# A minibinder for Pedobacter sigma-24, change by change

The target is RNA polymerase subunit sigma-24 from Pedobacter, possibly just one domain of it: MHEPVDITSTELFQLIGQGDEQAFATLYDRYWESLFSQACKRLNDPEKSRDLVQNVFMDIWNRRGTLRVDQPEAYLRTAIKFQVLKETSRKTGYFTEVFEHELISGIRADDILVGRELEYLLKLFIAALPAKRRQIFQMHYLEARSTAEIALSLGLNRKTVQNQLHTASQALRLRLQQLFMISAMFGCFFK

The starting binder has 63 residues: SIFSELFGSLSFTEETREKFRKAASKFLDKLRNNSGLSEEGQDEAMDDFLEDVLEILREMANQ

In silico complex, binder last:
């Protein structure tokens, strides 16, 4: 009935919200190759990339009754990035079900990143660091100690302290990315 | 618990929370104003946001 070229992706999301299976199939056909390419570029694993694309579309279908998408391309791009981030972060434990649940429960629908939510994320992040890395991070960022002072105090060389801080800052970057993607997927950012 | 002890001692002022909000708003403005942002541009915006957050933490520690 509908020609794929004549219907916008925003309209497809609206029809999907009404339970339209043909609109869902059309959305899948329109975007799966682009999402697969994005996932595969990062994972270099076609089988896993295919699974992650399926997860994106299953999530859209399962949440269709409450999902609001004003920017379909941006939403889909964010959704596949979130799936890739979850997959690549499993070894570190930063995407544990408990931690993700805590972040989601702290997000308000009207605000993506208010000061209280970011404060909450930072507290969770610090608590989740391995003990030595947490100590070094706290000394540097919460107690304003230089890497040289930290190294002397802990009996470490300065390079070890610098590496620990770098690893900690990259872990924080991951959590900020996660917070943004969760906020965007639950309609806080792309409304 | 250790969780409660850590969070009980870490308390941000409203001024600090406002700084975090402004950093987040700047990040979001970059994403909105460049709706066609490449992955490279989005990564750069996230790097800038991370640096803003870390700088706010350092400023707080020096108060």

The binder's three helices meet a mostly helical target surface, where hydrophobic residues such as Leu122, Phe137, Leu176 and Phe180 lie among charged ones such as Glu119, Lys123 and Arg173.

Every structure here is modelled, and every verdict on binding comes from a computed prediction, not a measurement. Each candidate changes binder residues in the parent sequence, the best design so far, and is compared with it. Their contact partners belong to the target.

## Arg17Met + Val53Glu + Leu57Ile

Arg17, in helix 2, forms a salt bridge with target Glu119. In helix 3, Val53 and Leu57 both touch Leu122, and Leu57 also meets Phe137 and Tyr141. The candidate comes out far behind in the prediction. It has no reliable placement, plausibly because a charge pair disappears while glutamate brings charge into a hydrophobic patch.

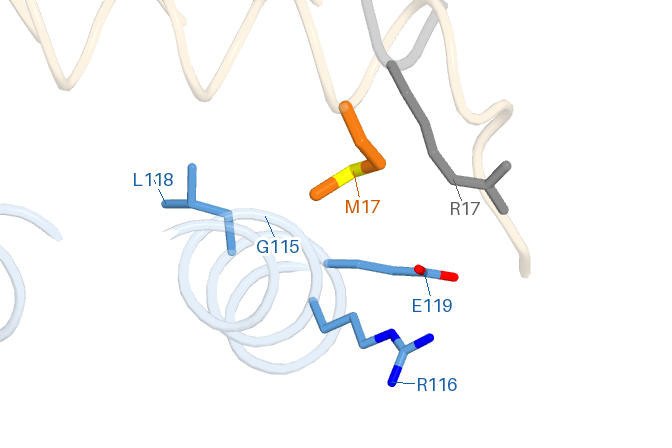
Arg17Met beside target Gly115, Arg116 and Glu119, with the old side chain gray, the new one orange and target residues blue. Only one of the repeated predictions is pictured each time, with dashes for its possible hydrogen bonds; some don't hold up in repeat predictions, and the text doesn't count them.

## Phe7Tyr + Glu14Leu + Arg58Lys

Phe7, in helix 1, rests on target Lys123 and Leu124, Glu14 pairs with Arg116, and Arg58 lies against Tyr141. Predicted binding is essentially unchanged, so the parent sequence stays. Tyr7 touches Tyr120 and Lys123, Lys58 touches His140 and Tyr141, and Leu14 has no stable partner. The lost salt bridge seems dispensable, unless the two conservative changes compensate.

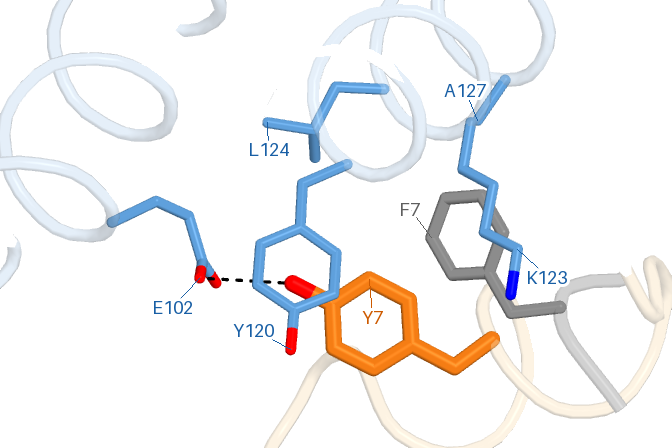
Phe7Tyr near target Tyr120, Lys123 and Leu124.

## Ser11Val + Leu31Ile + Leu57Gln

Loop residue Ser11 grazes target Glu119, Leu31 contacts Phe180 and Phe189, and Leu57 sits against Leu122, Phe137 and Tyr141. This is a much poorer predicted binder. No dependable complex emerges; polar glutamine in a hydrophobic patch is one suspect.

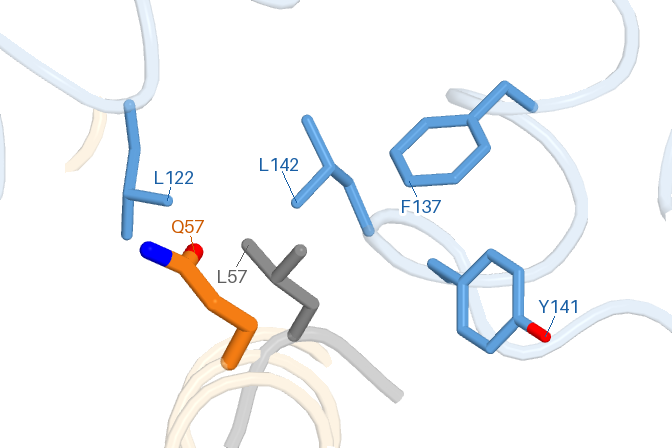
Leu57Gln among target Leu122, Phe137, Tyr141 and Leu142.

## Phe49Asn + Leu50Val + Ala61Val

Along helix 3, Phe49 covers target Leu118 and Leu176, Leu50 meets Leu172, Arg173 and Leu176, and Ala61 abuts Leu142 and Ala144. Predicted binding is sharply reduced. The binder's position becomes uncertain. The first two changes remove hydrophobic surface, and β-branched valine suits helices poorly, so several causes are possible.

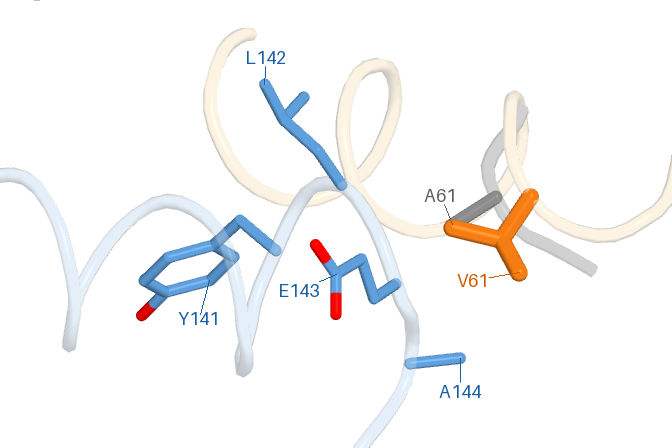
Ala61Val, overlaid on the earlier design's pose, near target Leu142 and Ala144.

## Leu6Met + Phe7Leu + Leu57His

Leu6 touches target Ala127, Phe7 lies on Lys123 and Leu124, and Leu57 contacts Leu122, Phe137 and Tyr141. The prediction puts this candidate far behind. It yields no trustworthy arrangement. Histidine's polar ring looks the harshest change, though helix 1 may suffer too.

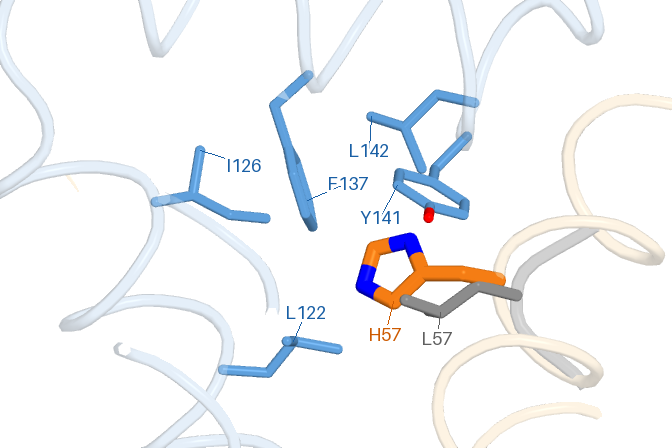
Leu57His with target Leu122, Phe137 and Tyr141.

## Phe20His + Leu50Phe + Leu57Val

Phe20 reaches from helix 2 to target Leu118 and Leu122, while Leu50 and Leu57 occupy the patches around Leu176 and Phe137. The result is a far poorer predicted binder. Its docking is unresolved. Both leucine replacements are hydrophobic, so shape may matter, although His20's polarity could also be responsible.

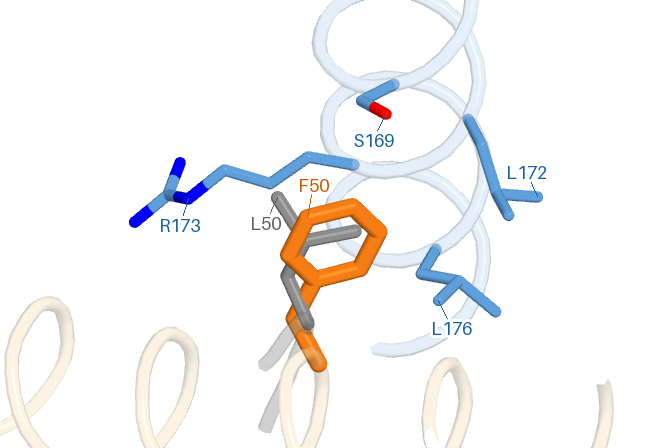
Leu50Phe beside target Leu172, Arg173 and Leu176.

## Phe27Arg + Leu50His + Ala61Gly

Phe27 leans on target Phe180, Leu50 on Leu172, Arg173 and Leu176, and Ala61 on Leu142 and Ala144. Predicted binding falls steeply. Arg27 still touches Phe180, but Gly61 only skims the target. His50 hydrogen-bonds to Ser169 and loses Leu172, while binder Asp43 loses its salt bridge to Arg173. The new hydrogen bonding apparently cannot repay these losses.

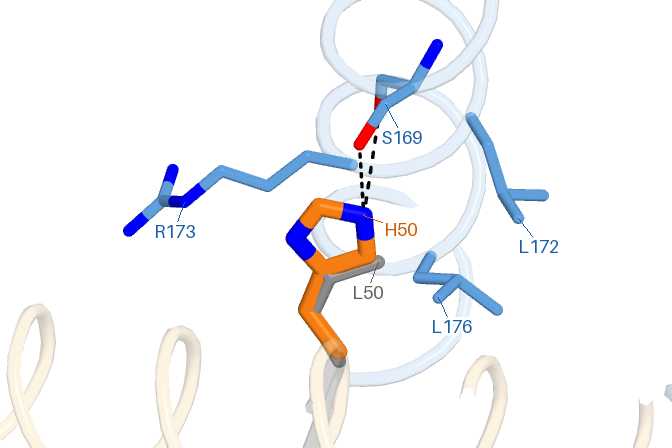
Leu50His with target Ser169, Leu172, Arg173 and Leu176.

## Leu50Asp + Val53Leu + Ala61Trp

These helix 3 positions face target Leu176, Leu122 and Leu142, respectively. The candidate lands far behind in the prediction. No binding mode is credible. Burying aspartate is costly, and tryptophan may not fit where alanine does.

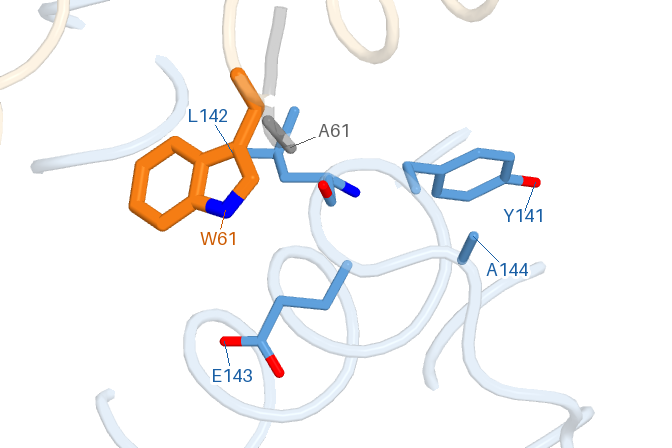
Ala61Trp near target Tyr141, Leu142, Glu143 and Ala144.

## Ile2Asn + Phe27Tyr + Glu39Asp

Ile2 has no lasting target contact, Phe27 touches Phe180, and Glu39 forms a salt bridge with target Arg42 and contacts Lys81. Predicted binding is improved, and all three changes enter the parent sequence. Asn2 remains free, Tyr27 keeps Phe180, and Asp39 only brushes Lys81. These contacts do not explain the gain.

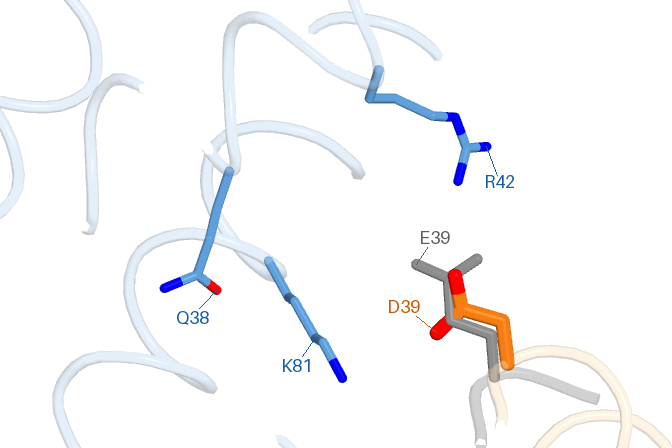
Glu39Asp near target Gln38, Arg42 and Lys81.

## Arg32Lys + Leu54Ile + Ala61Asn

Arg32 now grazes target Phe189, Leu54 contacts Phe137 and Tyr141, and Ala61 meets Leu142 and Ala144. This candidate is a much poorer predicted binder. Lys32 settles against Phe189, and Asn61 hydrogen-bonds to the backbone of Tyr141 and Leu142. However, Ile54 loses Phe137, and binder Leu57 loses both Leu122 and Phe137, suggesting that the end of helix 3 sits less snugly.

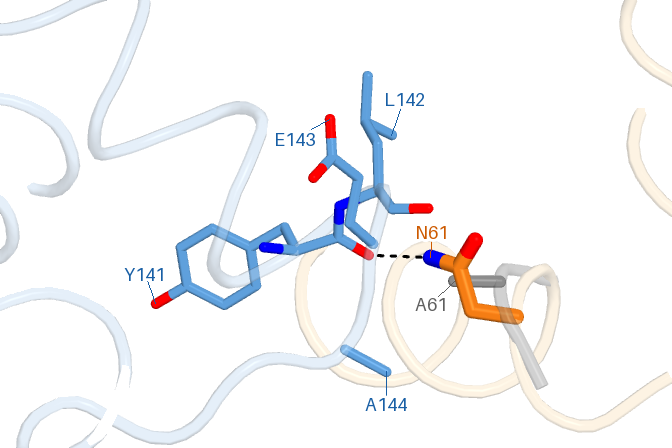
Ala61Asn beside target Tyr141, Leu142 and Ala144.

## Phe20Leu + Arg21Gln + Lys22Gln + Phe49Leu

Phe20 contacts target Leu118 and Leu122, Arg21 skims Val114 and Gly115, Lys22 has no steady partner, and Phe49 touches Leu118, Leu176 and Phe180. The candidate comes out ahead in the prediction and becomes the parent sequence.

Leu20 keeps its predecessor's partners and adds Glu119, Gln21 hydrogen-bonds to the Gly115 backbone, Gln22 stays free, and Leu49 retains Leu176 and Phe180. Binder Arg17 no longer sits near like-charged Arg116. Smaller hydrophobic side chains and less positive charge may let helix 2 seat better, but no single change can claim the credit.

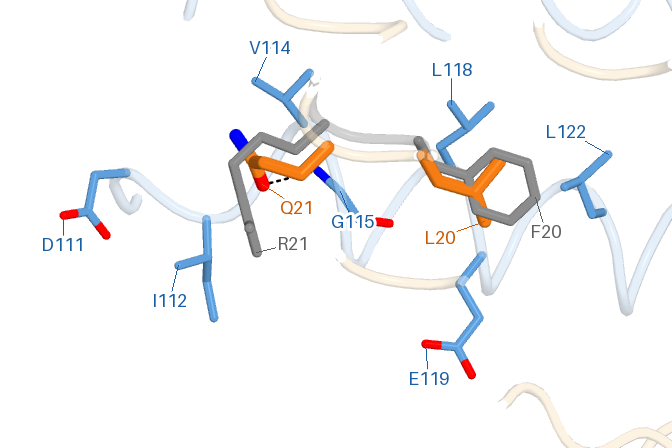
Phe20Leu + Arg21Gln facing target Gly115, Leu118, Glu119 and Leu122.

## Arg17His + Gln21Ile + Leu57Ser + Arg58Ile

Arg17 pairs with target Glu119, Gln21 bonds to Gly115, Leu57 now contacts Phe137 and Leu142, and Arg58 rests on Tyr141. Predicted binding is greatly reduced. His17 trades the salt bridge for hydrogen bonds to Arg116 and Glu119, and Ile21 touches Gly115 without bonding. Ile58 gains a backbone hydrogen bond to Tyr141, but Ser57 reaches only that tyrosine, probably leaving the hydrophobic patch underfilled.

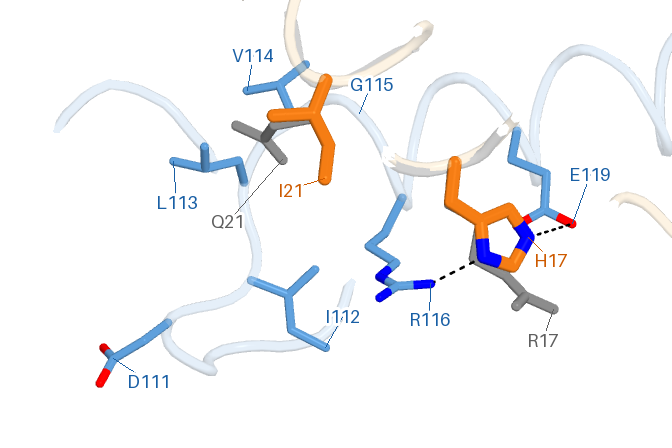
Gln21Ile + Arg17His near target Gly115, Arg116 and Glu119.

## Leu20Phe + Ser25Leu + Leu31Phe + Leu57Gln

Leu20 touches target Leu118, Glu119 and Leu122, Ser25 has no regular contact, Leu31 meets Phe189, and Leu57 meets Phe137 and Leu142. In the prediction, the candidate trails by a wide margin. Both phenylalanines keep the old partners and Leu25 stays free, but Gln57 loses Phe137 and binder Gln21 loses its hydrogen bond. Gln57, shared with an earlier poor candidate, is a likely contributor.

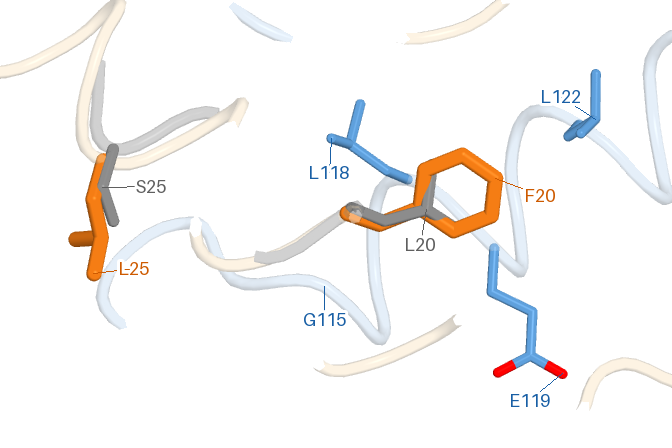
Leu20Phe + Ser25Leu with target Leu118, Glu119 and Leu122.

## Phe12Asn + Ala24Arg + Leu28Met + Arg58Ile

Phe12 reaches from its loop to target Glu119 and Leu122. Ala24 touches Val114 and Phe180, Leu28 touches Phe180 and Phe189, and Arg58 lies on Tyr141. Predicted binding is reduced. Arg24 gains a salt bridge with Glu117 and a hydrogen bond to the Ile112 backbone, and Ile58 keeps Tyr141. Yet Asn12 disengages and Met28 barely reaches Phe180, so lost packing probably outweighs the polar gains.

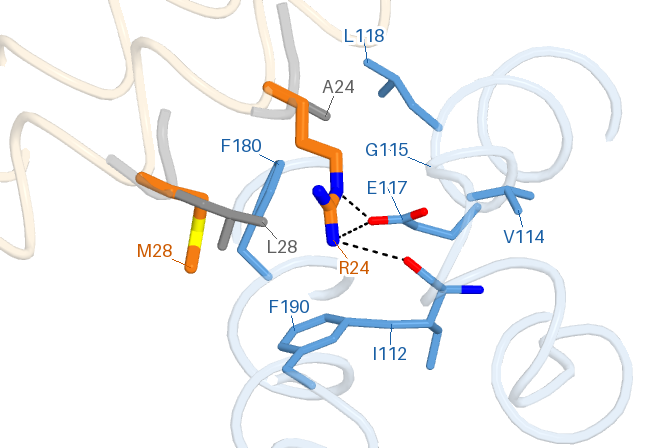
Ala24Arg + Leu28Met near target Ile112, Val114, Glu117 and Phe180.

## Leu6Tyr + Gln21His + Gln42Trp

Leu6 contacts target Ala127 and Arg134, while binder Gln21 and Gln42 hydrogen-bond to Gly115 and Lys81, respectively. This is a poorer predicted binder. Tyr6 keeps both partners, but His21 and Trp42 only graze the target. Losing the glutamines' hydrogen bonds may account for the decline.

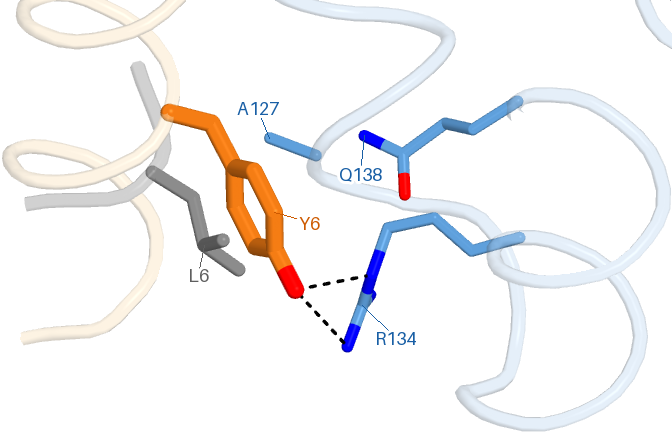
Leu6Tyr beside target Ala127, Arg134 and Gln138.

## The resulting design

The best design carries Ile2Asn + Phe20Leu + Arg21Gln + Lys22Gln + Phe27Tyr + Glu39Asp + Phe49Leu: SNFSELFGSLSFTEETREKLQQAASKYLDKLRNNSGLSDEGQDEAMDDLLEDVLEILREMANQ

It is a better predicted binder than the start, with a confidently modelled interface. In this complex, binder Asp39 forms salt bridges with target Lys41, Arg42 and Lys81, although these are absent when it first appears.

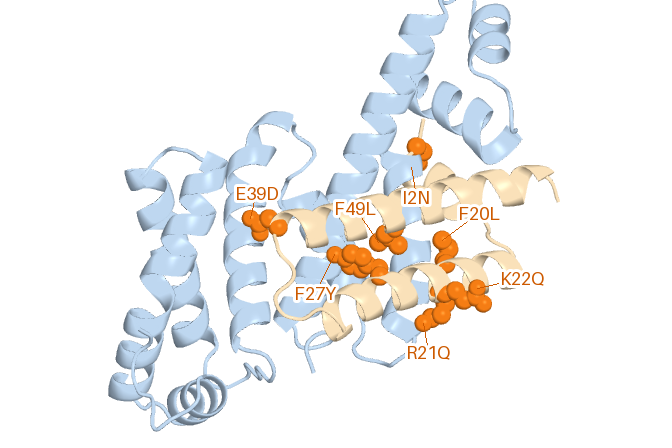
The final complex, with the target pale blue, the binder pale orange and side chains that differ from the start as orange spheres.

## What this target wants

The predictions favor a hydrophobic face on binder helix 3: Leu49 and Leu50 against target Leu176, Val53 against Leu122, Leu54 and Leu57 against Phe137, and a small Ala61 beside Leu142. Every candidate altering position 50, 57 or 61 falls far behind in predicted binding, even with hydrophobic replacements, though none isolates one change.

Elsewhere, they favor hydrophobic binder residues at 3, 6 and 7 around target Leu124 and Ala127, Phe12 and Leu20 on Leu122, and an aromatic residue at 27 with leucines at 28 and 31 around Phe180 and Phe189.

Around this core, the favored design matches polar partners: binder Arg17 with target Glu119, Gln21 with the Gly115 backbone, Gln42 with Lys81, and acids at 39, 43 and 47 with the basic residues, including Arg173. The predictions argue against putting polar or charged groups into the hydrophobic patches, enlarging Ala61, or trading snug packing for extra hydrogen bonds.